Engineer: The target is the RNA-binding protein KhpA from Mesoaciditogaceae, possibly just one domain of it. The site is a mostly helical surface, and the binder is an 89-residue minibinder.

Target: MDLKEPLEFFIKSVSKEPQLVKISEKFEGKKVIYEIFVSEEDIGQIIGKDGRTIKSIDLILRSLKKGEGEFELKVIR

Starting binder: MSEKKKLIEALEIALDQYKKLIKKVKNKENKEEGQSYATDFKEAIEELKESLDDDDIDEELLEIALVIFKKAFLKMMKELKEKIEKENS

Predicted structure:
Amino acid sequence: MDLKEPLEFFIKSVSKEPQLVKISEKFEGKKVIYEIFVSEEDIGQIIGKDGRTIKSIDLILRSLKKGEGEFELKVIR
Amino acid sequence: MSEKKKLIEALEIALDQYKKLIKKVKNKENKEEGQSYATDFKEAIEELKESLDDDDIDEELLEIALVIFKKAFLKMMKELKEKIEKENS
């Protein structure tokens, strides 16, 4: 399962402006970097207190892949 | 019953409802895609359920993750219902 689409759903679910959510993929060797673009208003909410929101989304994605492959989530300012 | 166990049960119920909706999808590719998502989501729910017993996991992170998963799943089901209605129009 490609994680881009599930990631987009999870980010949109916590966004005030879900129509502005964009996910792009970059590759660093075998690692996939999911770059997360949201409205400036949504950046704080996506990251959450102590980064707990974005860390929780990371946990969900790791559950979907069962630890297969390397990936990283990066919120782009 | 703990809030995390209630969230797991809610996710399991939502998955069953999603499976019923997929049966209504007419387009073969969309139906197969939905069935694949149902399989993957079932496995993810089981992994998160197993995390309830994992001492290395921050319980607050797990609860937030379950809430986010539920919200996303409900939105996905709404979008699927709209797609089915469009097919039947």
């Amino acid at each position: 399962m490609d994680l881009k689409e599930p990631l987009e759903f999870f980010i949109k679910s916590v966004s005030k402006e879900p129509q502005l959510v964009k996910i792009s993929e970059k590759f660093e060797g075998k690692k996939v970097i999911y770059e997360i673009f949201v409205s400036e208003e949504d950046i704080g909410q996506i990251i959450g207190k102590d980064g707990r929101t974005i860390k929780s989304i990371d946990l969900i994605l790791r559950s979907l892949k069962k630890g297969e492959g390397e990936f990283e989530l990066k919120v782009i300012r | 019953m703990s809030e995390k166990k209630k969230l797991i049960e809610a996710l399991e119920i939502a998955l069953d409802q999603y499976k019923k909706l997929i049966k209504k999808v007419k387009n073969k590719e969309n139906k197969e895609e939905g069935q694949s998502y149902a399989t993957d989501f079932k496995e993810a729910i089981e992994e998160l359920k197993e995390s309830l017993d994992d001492d290395d996991i921050d319980e607050e992170l797990l609860e937030i993750a379950l809430v986010i998963f539920k919200k996303a799943f409900l939105k996905m089901m709404k979008e699927l219902k709209e797609k089915i209605e469009k097919e039947n129009s």

Analyst: The binder's second and third helices face two stretches of the target, one around Phe9 and Phe10, the other from Arg52 to Lys66. Structures and outcomes alike are computed rather than measured, with each mutation's effect inferred from how a prediction rates the interface.

Engineer: Binder Ala44, in the second helix, rests against the target's Ser63 and Leu64. Is predicted binding lower or higher after A44V?

Analyst: Lower, so the starting sequence remains the working design. The variant has no reliable placement on the target. Valine is a poor helix former, which may contribute, but this doesn't establish that the position needs a small residue.

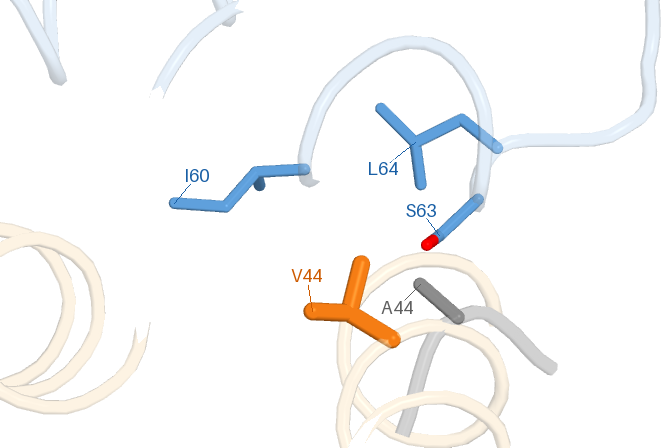
A44V beside target Ile60, Ser63 and Leu64, with the old side chain gray, the new one orange and target residues blue. Each close-up shows one of several predicted models, with close polar atoms joined by dashes; the text follows the consensus of the predictions, so the two can differ.

Engineer: Binder Leu61, in the third helix, lies against target Arg52 and Lys55, with a backbone hydrogen bond to Ser56. True or false: L61D would cost predicted binding.

Analyst: True, a great deal, and no convincing complex forms. Aspartate might seem suited to those positive neighbors, but leucine probably covers the hydrocarbon parts of their side chains, which a short, charged group cannot do.

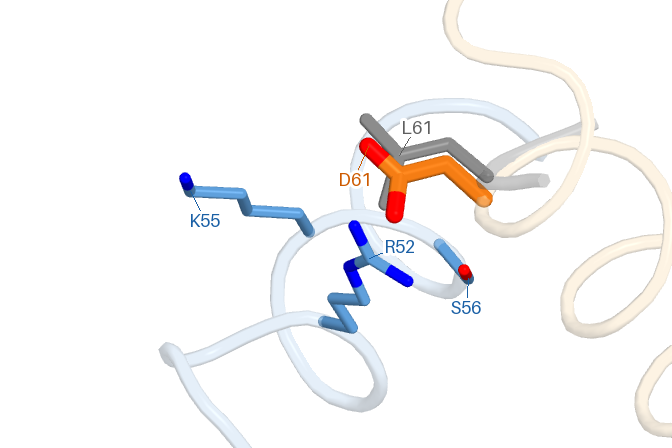
L61D with target Arg52, Lys55 and Ser56.

Engineer: Binder Lys75, in the third helix, only grazes target Lys12 and Ser13. Is the K75R variant expected to bind worse?

Analyst: No, better, and it becomes the working design. Arg75 packs against target Phe9 and Lys12, though binder Glu43 stops packing against target Lys66. The charge is unchanged, so the gain may come from arginine's longer reach and flat end group, which suits an aromatic neighbor.

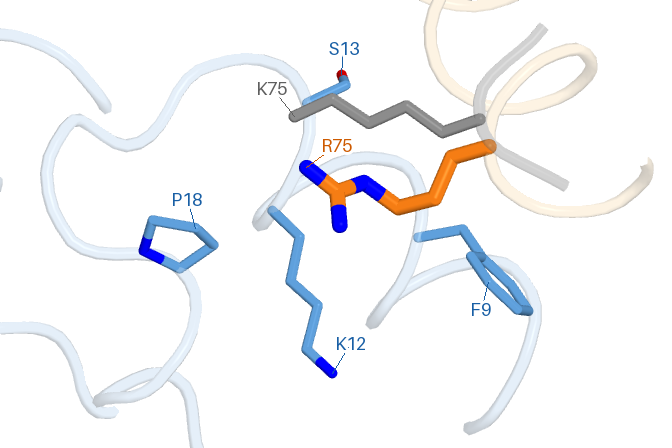
K75R with target Phe9, Lys12, Ser13 and Pro18.

Engineer: Binder Glu33, in the second helix, sits near target Glu5, another negative charge. What is the expected affinity change for E33D?

Analyst: None to speak of, so Glu33 stays. The shorter aspartate makes no consistent target contact. Withdrawing the charge brings no evident benefit, suggesting that any repulsion there is minor.

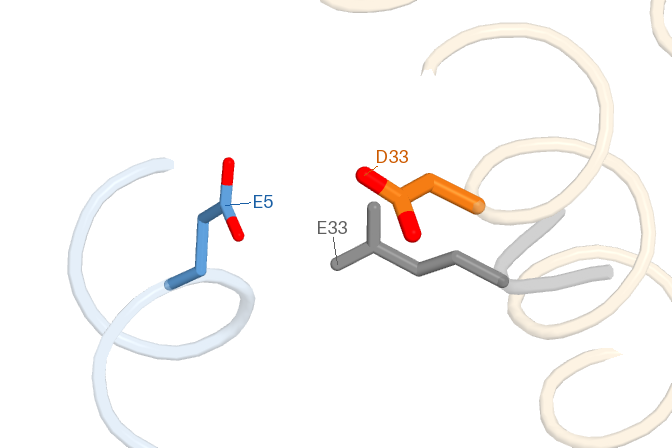
E33D with target Glu5.

Engineer: In the working design, Glu79 of the third helix leans on target Phe9. Going by the predictions, would I regret ordering E79D?

Analyst: Probably; predicted binding gets worse. Asp79 hardly reaches Phe9. With the same charge and one carbon fewer, it points to glutamate's length as the useful feature, though aspartate also suits helices less well.

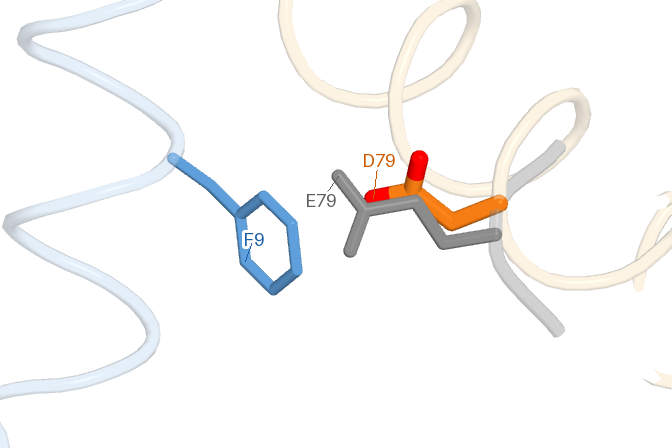
E79D with target Phe9.

Engineer: Binder Leu61 now packs against target Arg52, Lys55 and Ser56, keeping its backbone hydrogen bond. Is the L61K variant a stronger binder in the prediction?

Analyst: No, it's predicted to be far weaker, with no dependable docking arrangement. Lysine would add a positive charge beside two others. Since aspartate also fares badly, the position seems to favor a nonpolar side chain over either charge.

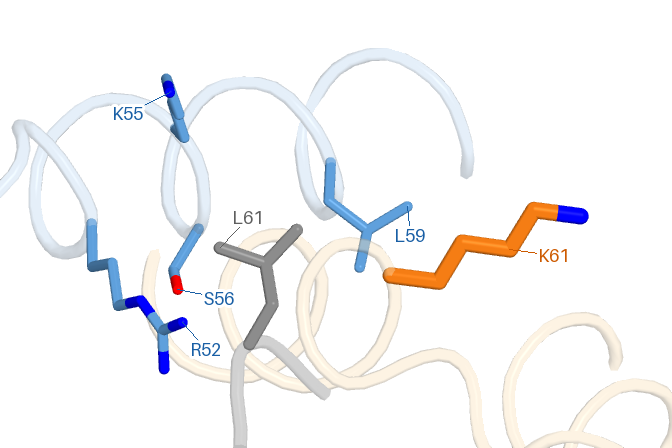
L61K, overlaid on the working design's pose, with target Arg52, Lys55, Ser56 and Leu59.

Engineer: Binder Tyr37, in the second helix, touches target Met1 and hydrogen-bonds to Glu5. Binder Glu60, in the third, packs against target Arg52 and forms a salt bridge with it. Is modelled binding lower or higher after Y37R with E60M?

Analyst: Much lower, and the binder's placement becomes uncertain. The pair removes an aromatic ring at one end of the interface and a salt bridge at the other. Either could matter, and this variant can't separate them.

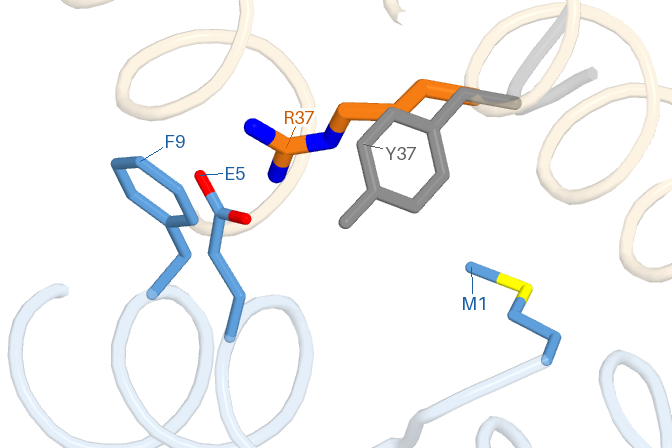
Y37R, overlaid on the working design's pose, with target Met1, Glu5 and Phe9.

Engineer: Binder Asp40, in the second helix, touches target Met1. True or false: D40N would cost some predicted binding.

Analyst: True, and the loss is large. Asn40 just brushes target Leu64. Elsewhere, binder Phe69 loses target Ile60, while binder Arg75 and Glu79 both lose target Phe9. That suggests a shift across the interface, though the contacts don't explain why so small a change would cause it.

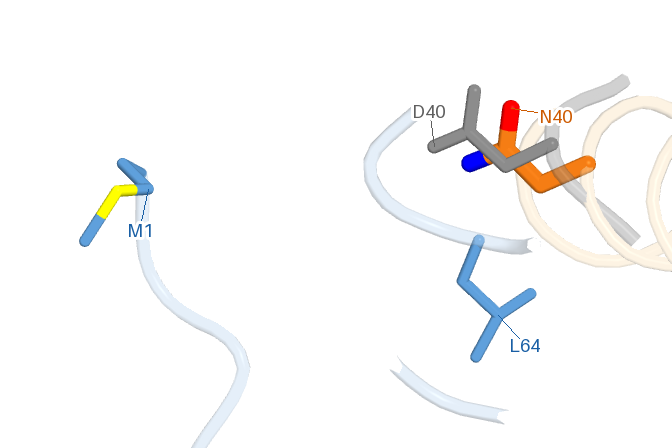
D40N with target Met1 and Leu64.

Engineer: In the third helix, binder Phe69 packs against target Phe10 and Ile60, and binder Ala72 against target Phe9 and Phe10. Is the variant with F69H and A72V expected to bind worse?

Analyst: Yes, much worse, with no trustworthy binding geometry. Histidine brings polarity to a hydrophobic patch, and valine adds bulk next to two rings. Both are plausible causes, but this pair alone can't assign the blame.

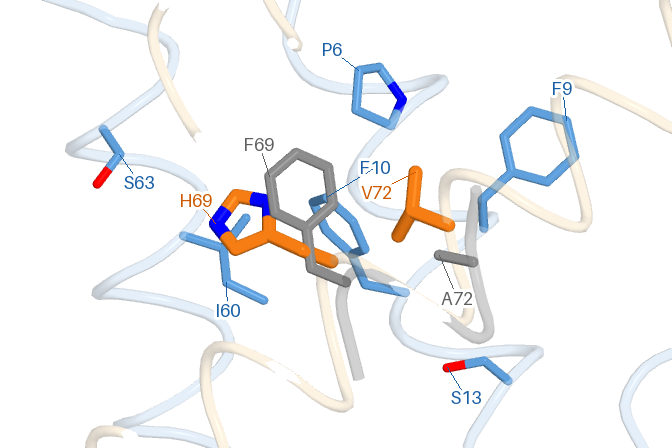
F69H and A72V, overlaid on the working design's pose, with target Pro6, Phe9, Phe10, Ser13, Ile60 and Ser63.

Engineer: Binder Leu62, also in the third helix, makes only glancing contact with target Leu59. What is the expected affinity change for L62E?

Analyst: A large decrease, and the prediction no longer settles on a complex. So faint a contact hardly explains that. The leucine may support the binder's own helix packing, where a charge would be costly.

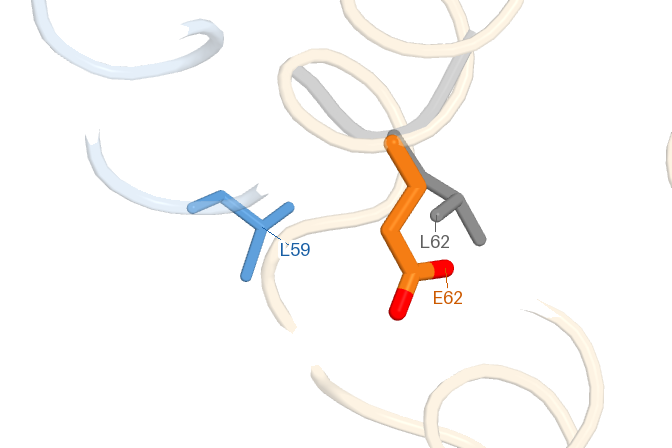
L62E with target Leu59.

Engineer: Binder Leu48, in the second helix, nestles against target Leu59 and Ser63. Is L48N an order I'd regret, judging by predicted binding?

Analyst: Probably; predicted binding falls sharply, and no reliable complex emerges. Asparagine is shorter, polar and less comfortable in a helix, so it could weaken both the contact with Leu59 and the binder's fold.

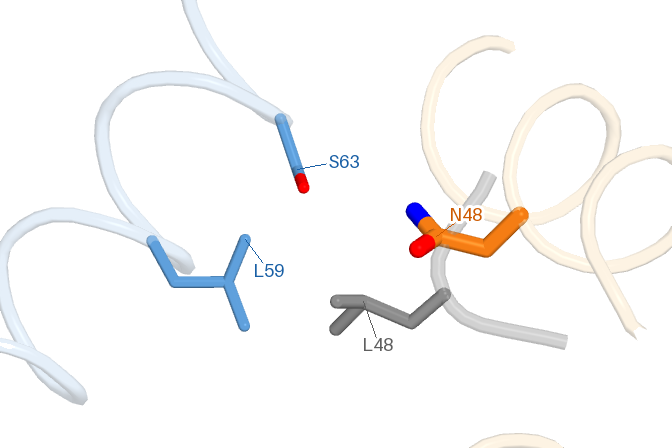
L48N, overlaid on the working design's pose, with target Leu59 and Ser63.

Engineer: Binder Tyr37 still contacts target Met1 and Glu5, and binder Asp58, in a loop, forms a salt bridge with target Arg52. Is the variant with Y37H and D58I predicted to be a stronger binder?

Analyst: No, it's expected to be much weaker, and where it sits is unclear. Histidine offers a smaller, more polar ring, and isoleucine can't form the salt bridge. Their separate effects are unknown.

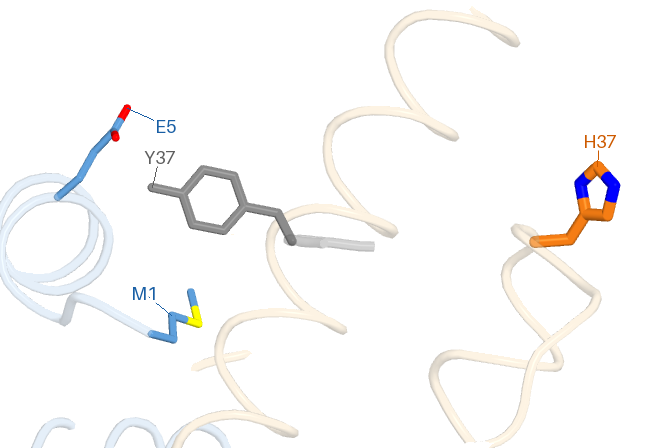
Y37H, overlaid on the working design's pose, with target Met1 and Glu5.

Engineer: Take that same Tyr37, against target Met1 and Glu5. Is predicted binding lower or higher after Y37K alone?

Analyst: Far lower, again without a credible placement. Lysine could in principle pair with Glu5, but that apparently doesn't replace a broad ring. Losing tyrosine may therefore contribute to both earlier double variants at this position.

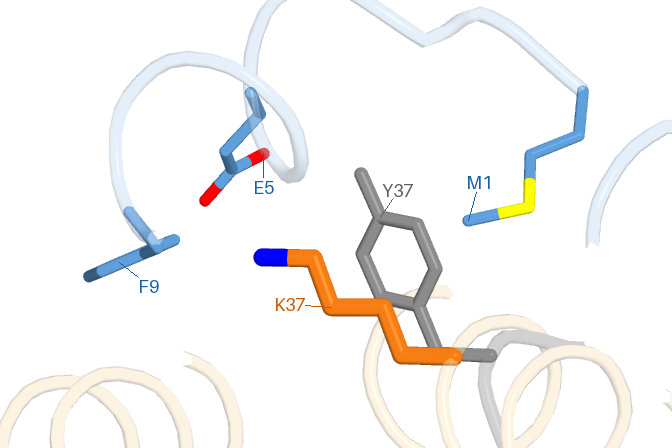
Y37K, overlaid on the working design's pose, with target Met1, Glu5 and Phe9.

Engineer: Binder Phe69 lies against target Phe10 and Ile60. True or false: F69H by itself would cost predicted binding.

Analyst: True, a lot of it, and the docking is unresolved. Histidine alone is enough for a large loss, probably because its polar ring suits those greasy neighbors poorly. The effect of A72V remains unknown.

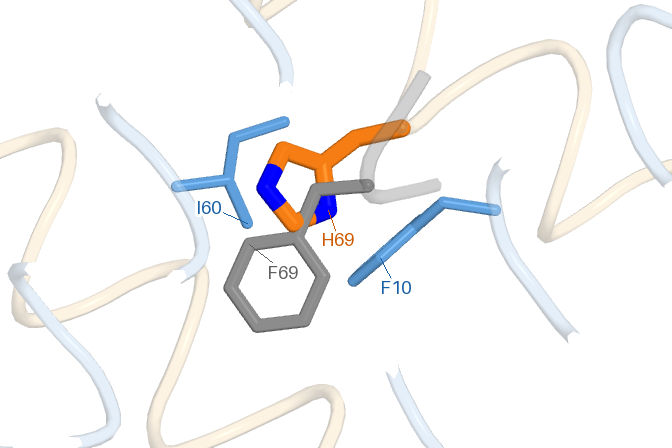
F69H with target Phe10 and Ile60.

Engineer: Binder Leu61 packs against target Arg52, Lys55 and Ser56, with its backbone hydrogen bond to Ser56. Is the L61I variant expected to bind worse?

Analyst: No, far better, and it joins K75R in the working design. Ile61 keeps the same partners and hydrogen bond, while binder Asp58 loses its salt bridge with target Arg52. The contacts don't explain the gain. Isoleucine stays nonpolar, unlike aspartate or lysine, and its branching may simply fit better.

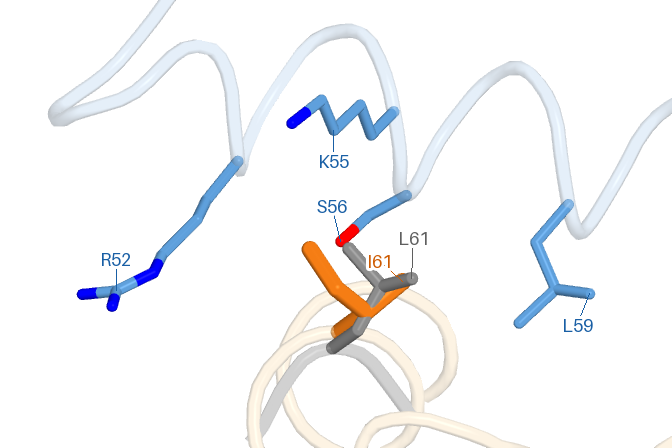
L61I with target Arg52, Lys55, Ser56 and Leu59.

Engineer: In the second helix, binder Ser36 has no lasting target contact, and Ala44 touches target Ser63 and Leu64. What is the expected affinity change for S36R with A44I?

Analyst: An increase, so both enter the working design. Arg36 forms a salt bridge with target Glu5, and Ile44 reaches target Phe10 and Ile60 as well as Ser63 and Leu64. The helix seems to resettle: binder Tyr37 and Phe41 gain target Phe9, and binder Asp40 gains target Leu64. Lost are Tyr37's hydrogen bond to Glu5, Phe41's contact with Leu64, and binder Leu48's with target Leu59.

Charge pairing and fuller packing could both help, but neither mutation is isolated. Isoleucine may span a gap that valine couldn't, although the surrounding sequence also differs from the A44V variant.

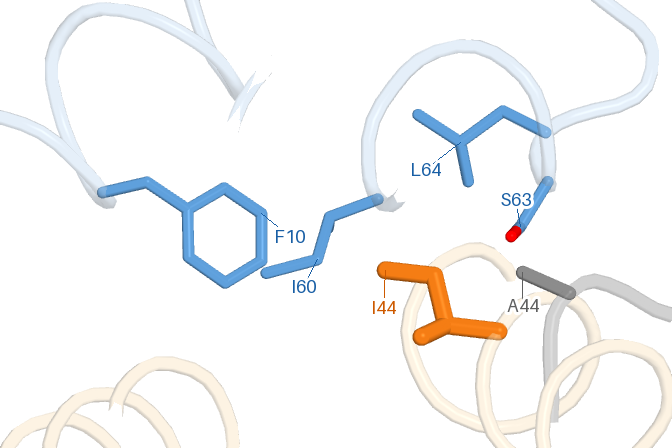
A44I with target Phe10, Ile60, Ser63 and Leu64.

Engineer: Binder Tyr37 now packs against target Glu5 and Phe9. Would the predictions make me regret ordering Y37F?

Analyst: Not really; predicted binding is about the same, and Tyr37 stays. Phenylalanine keeps both contacts. In this design the hydroxyl looks dispensable, which fits the idea that the large ring is what counts.

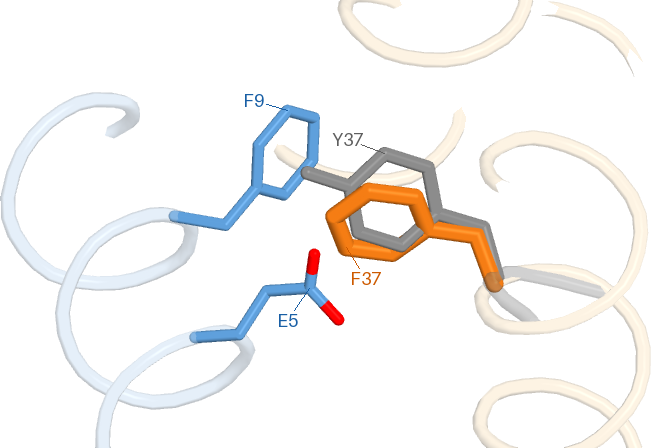
Y37F with target Glu5 and Phe9.

Engineer: Binder Asp40 now touches target Leu64 and forms a salt bridge with Lys66, while binder Phe69 touches target Phe10. Is the variant with D40Y and F69L a stronger predicted binder?

Analyst: No, it's predicted to bind about as well, and neither mutation is kept. Tyr40 trades the salt bridge for a hydrogen bond to target Glu5 and packing against Glu5, Pro6 and Leu64. Leu69 keeps Phe10. Binder Glu43 picks up target Leu64, and binder Leu48 regains target Leu59. Tyrosine may compensate in a way asparagine couldn't, and leucine stays hydrophobic where histidine didn't, but opposing effects could also be cancelling.

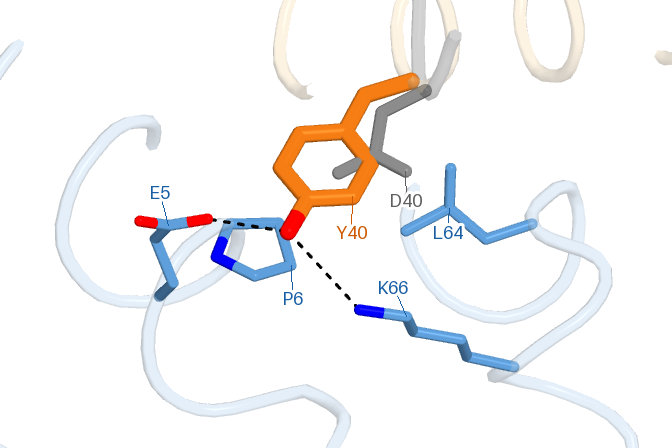
D40Y with target Glu5, Pro6, Leu64 and Lys66.

Engineer: Binder Leu7, in the first helix, and Phe73, in the third, have no regular contact with the target. Is modelled binding lower or higher after L7Y with F73I?

Analyst: Lower, so the working design stands. Neither new residue engages the target. Binder Phe41 loses target Phe10, even as binder Tyr37 and Leu48 recover their hydrogen bond to target Glu5 and contact with Leu59, respectively. Altered packing within the binder may be responsible, through either mutation or both.

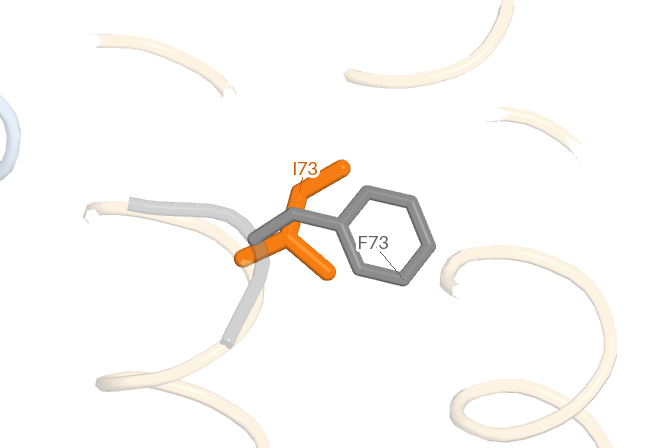
F73I, with no target residue near enough to be drawn.

Engineer: Which design comes out best overall?

Analyst: The one carrying S36R, A44I, L61I and K75R. It is predicted to bind far better than the start, with a confidently modelled interface.

Final binder: MSEKKKLIEALEIALDQYKKLIKKVKNKENKEEGQRYATDFKEIIEELKESLDDDDIDEEILEIALVIFKKAFLRMMKELKEKIEKENS

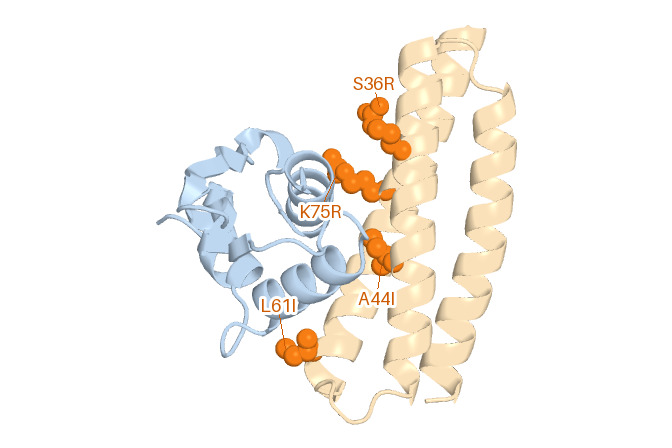
The final complex, with the target pale blue, the binder pale orange and side chains that differ from the start as orange spheres.

Engineer: What does this target want from a binder?

Analyst: The predictions favor hydrophobic cover over target Phe9, Phe10, Ile60 and Leu64, supplied here by binder Tyr37, Phe41, Ile44, Ala65, Ile68, Phe69, Ala72 and Met76. Binder position 37 suits a large aromatic ring, and 69 a sizeable nonpolar side chain. Position 61 favors isoleucine, despite facing the target's charged Arg52 and Lys55.

Around that core, they favor arginine at binder position 75 and glutamate over aspartate at 79, both near target Phe9. Arg36 is favored together with Ile44. The best design pairs binder Arg36, Asp40 and Glu60 with target Glu5, Lys66 and Arg52, respectively.

They disfavor either charge at binder position 61, lysine at 37, histidine at 69, asparagine at 40 or 48, glutamate at 62 and, in the starting sequence, valine at 44. Hydrophobic residues with little or no target contact deserve care too, since they may hold the binding helices in place.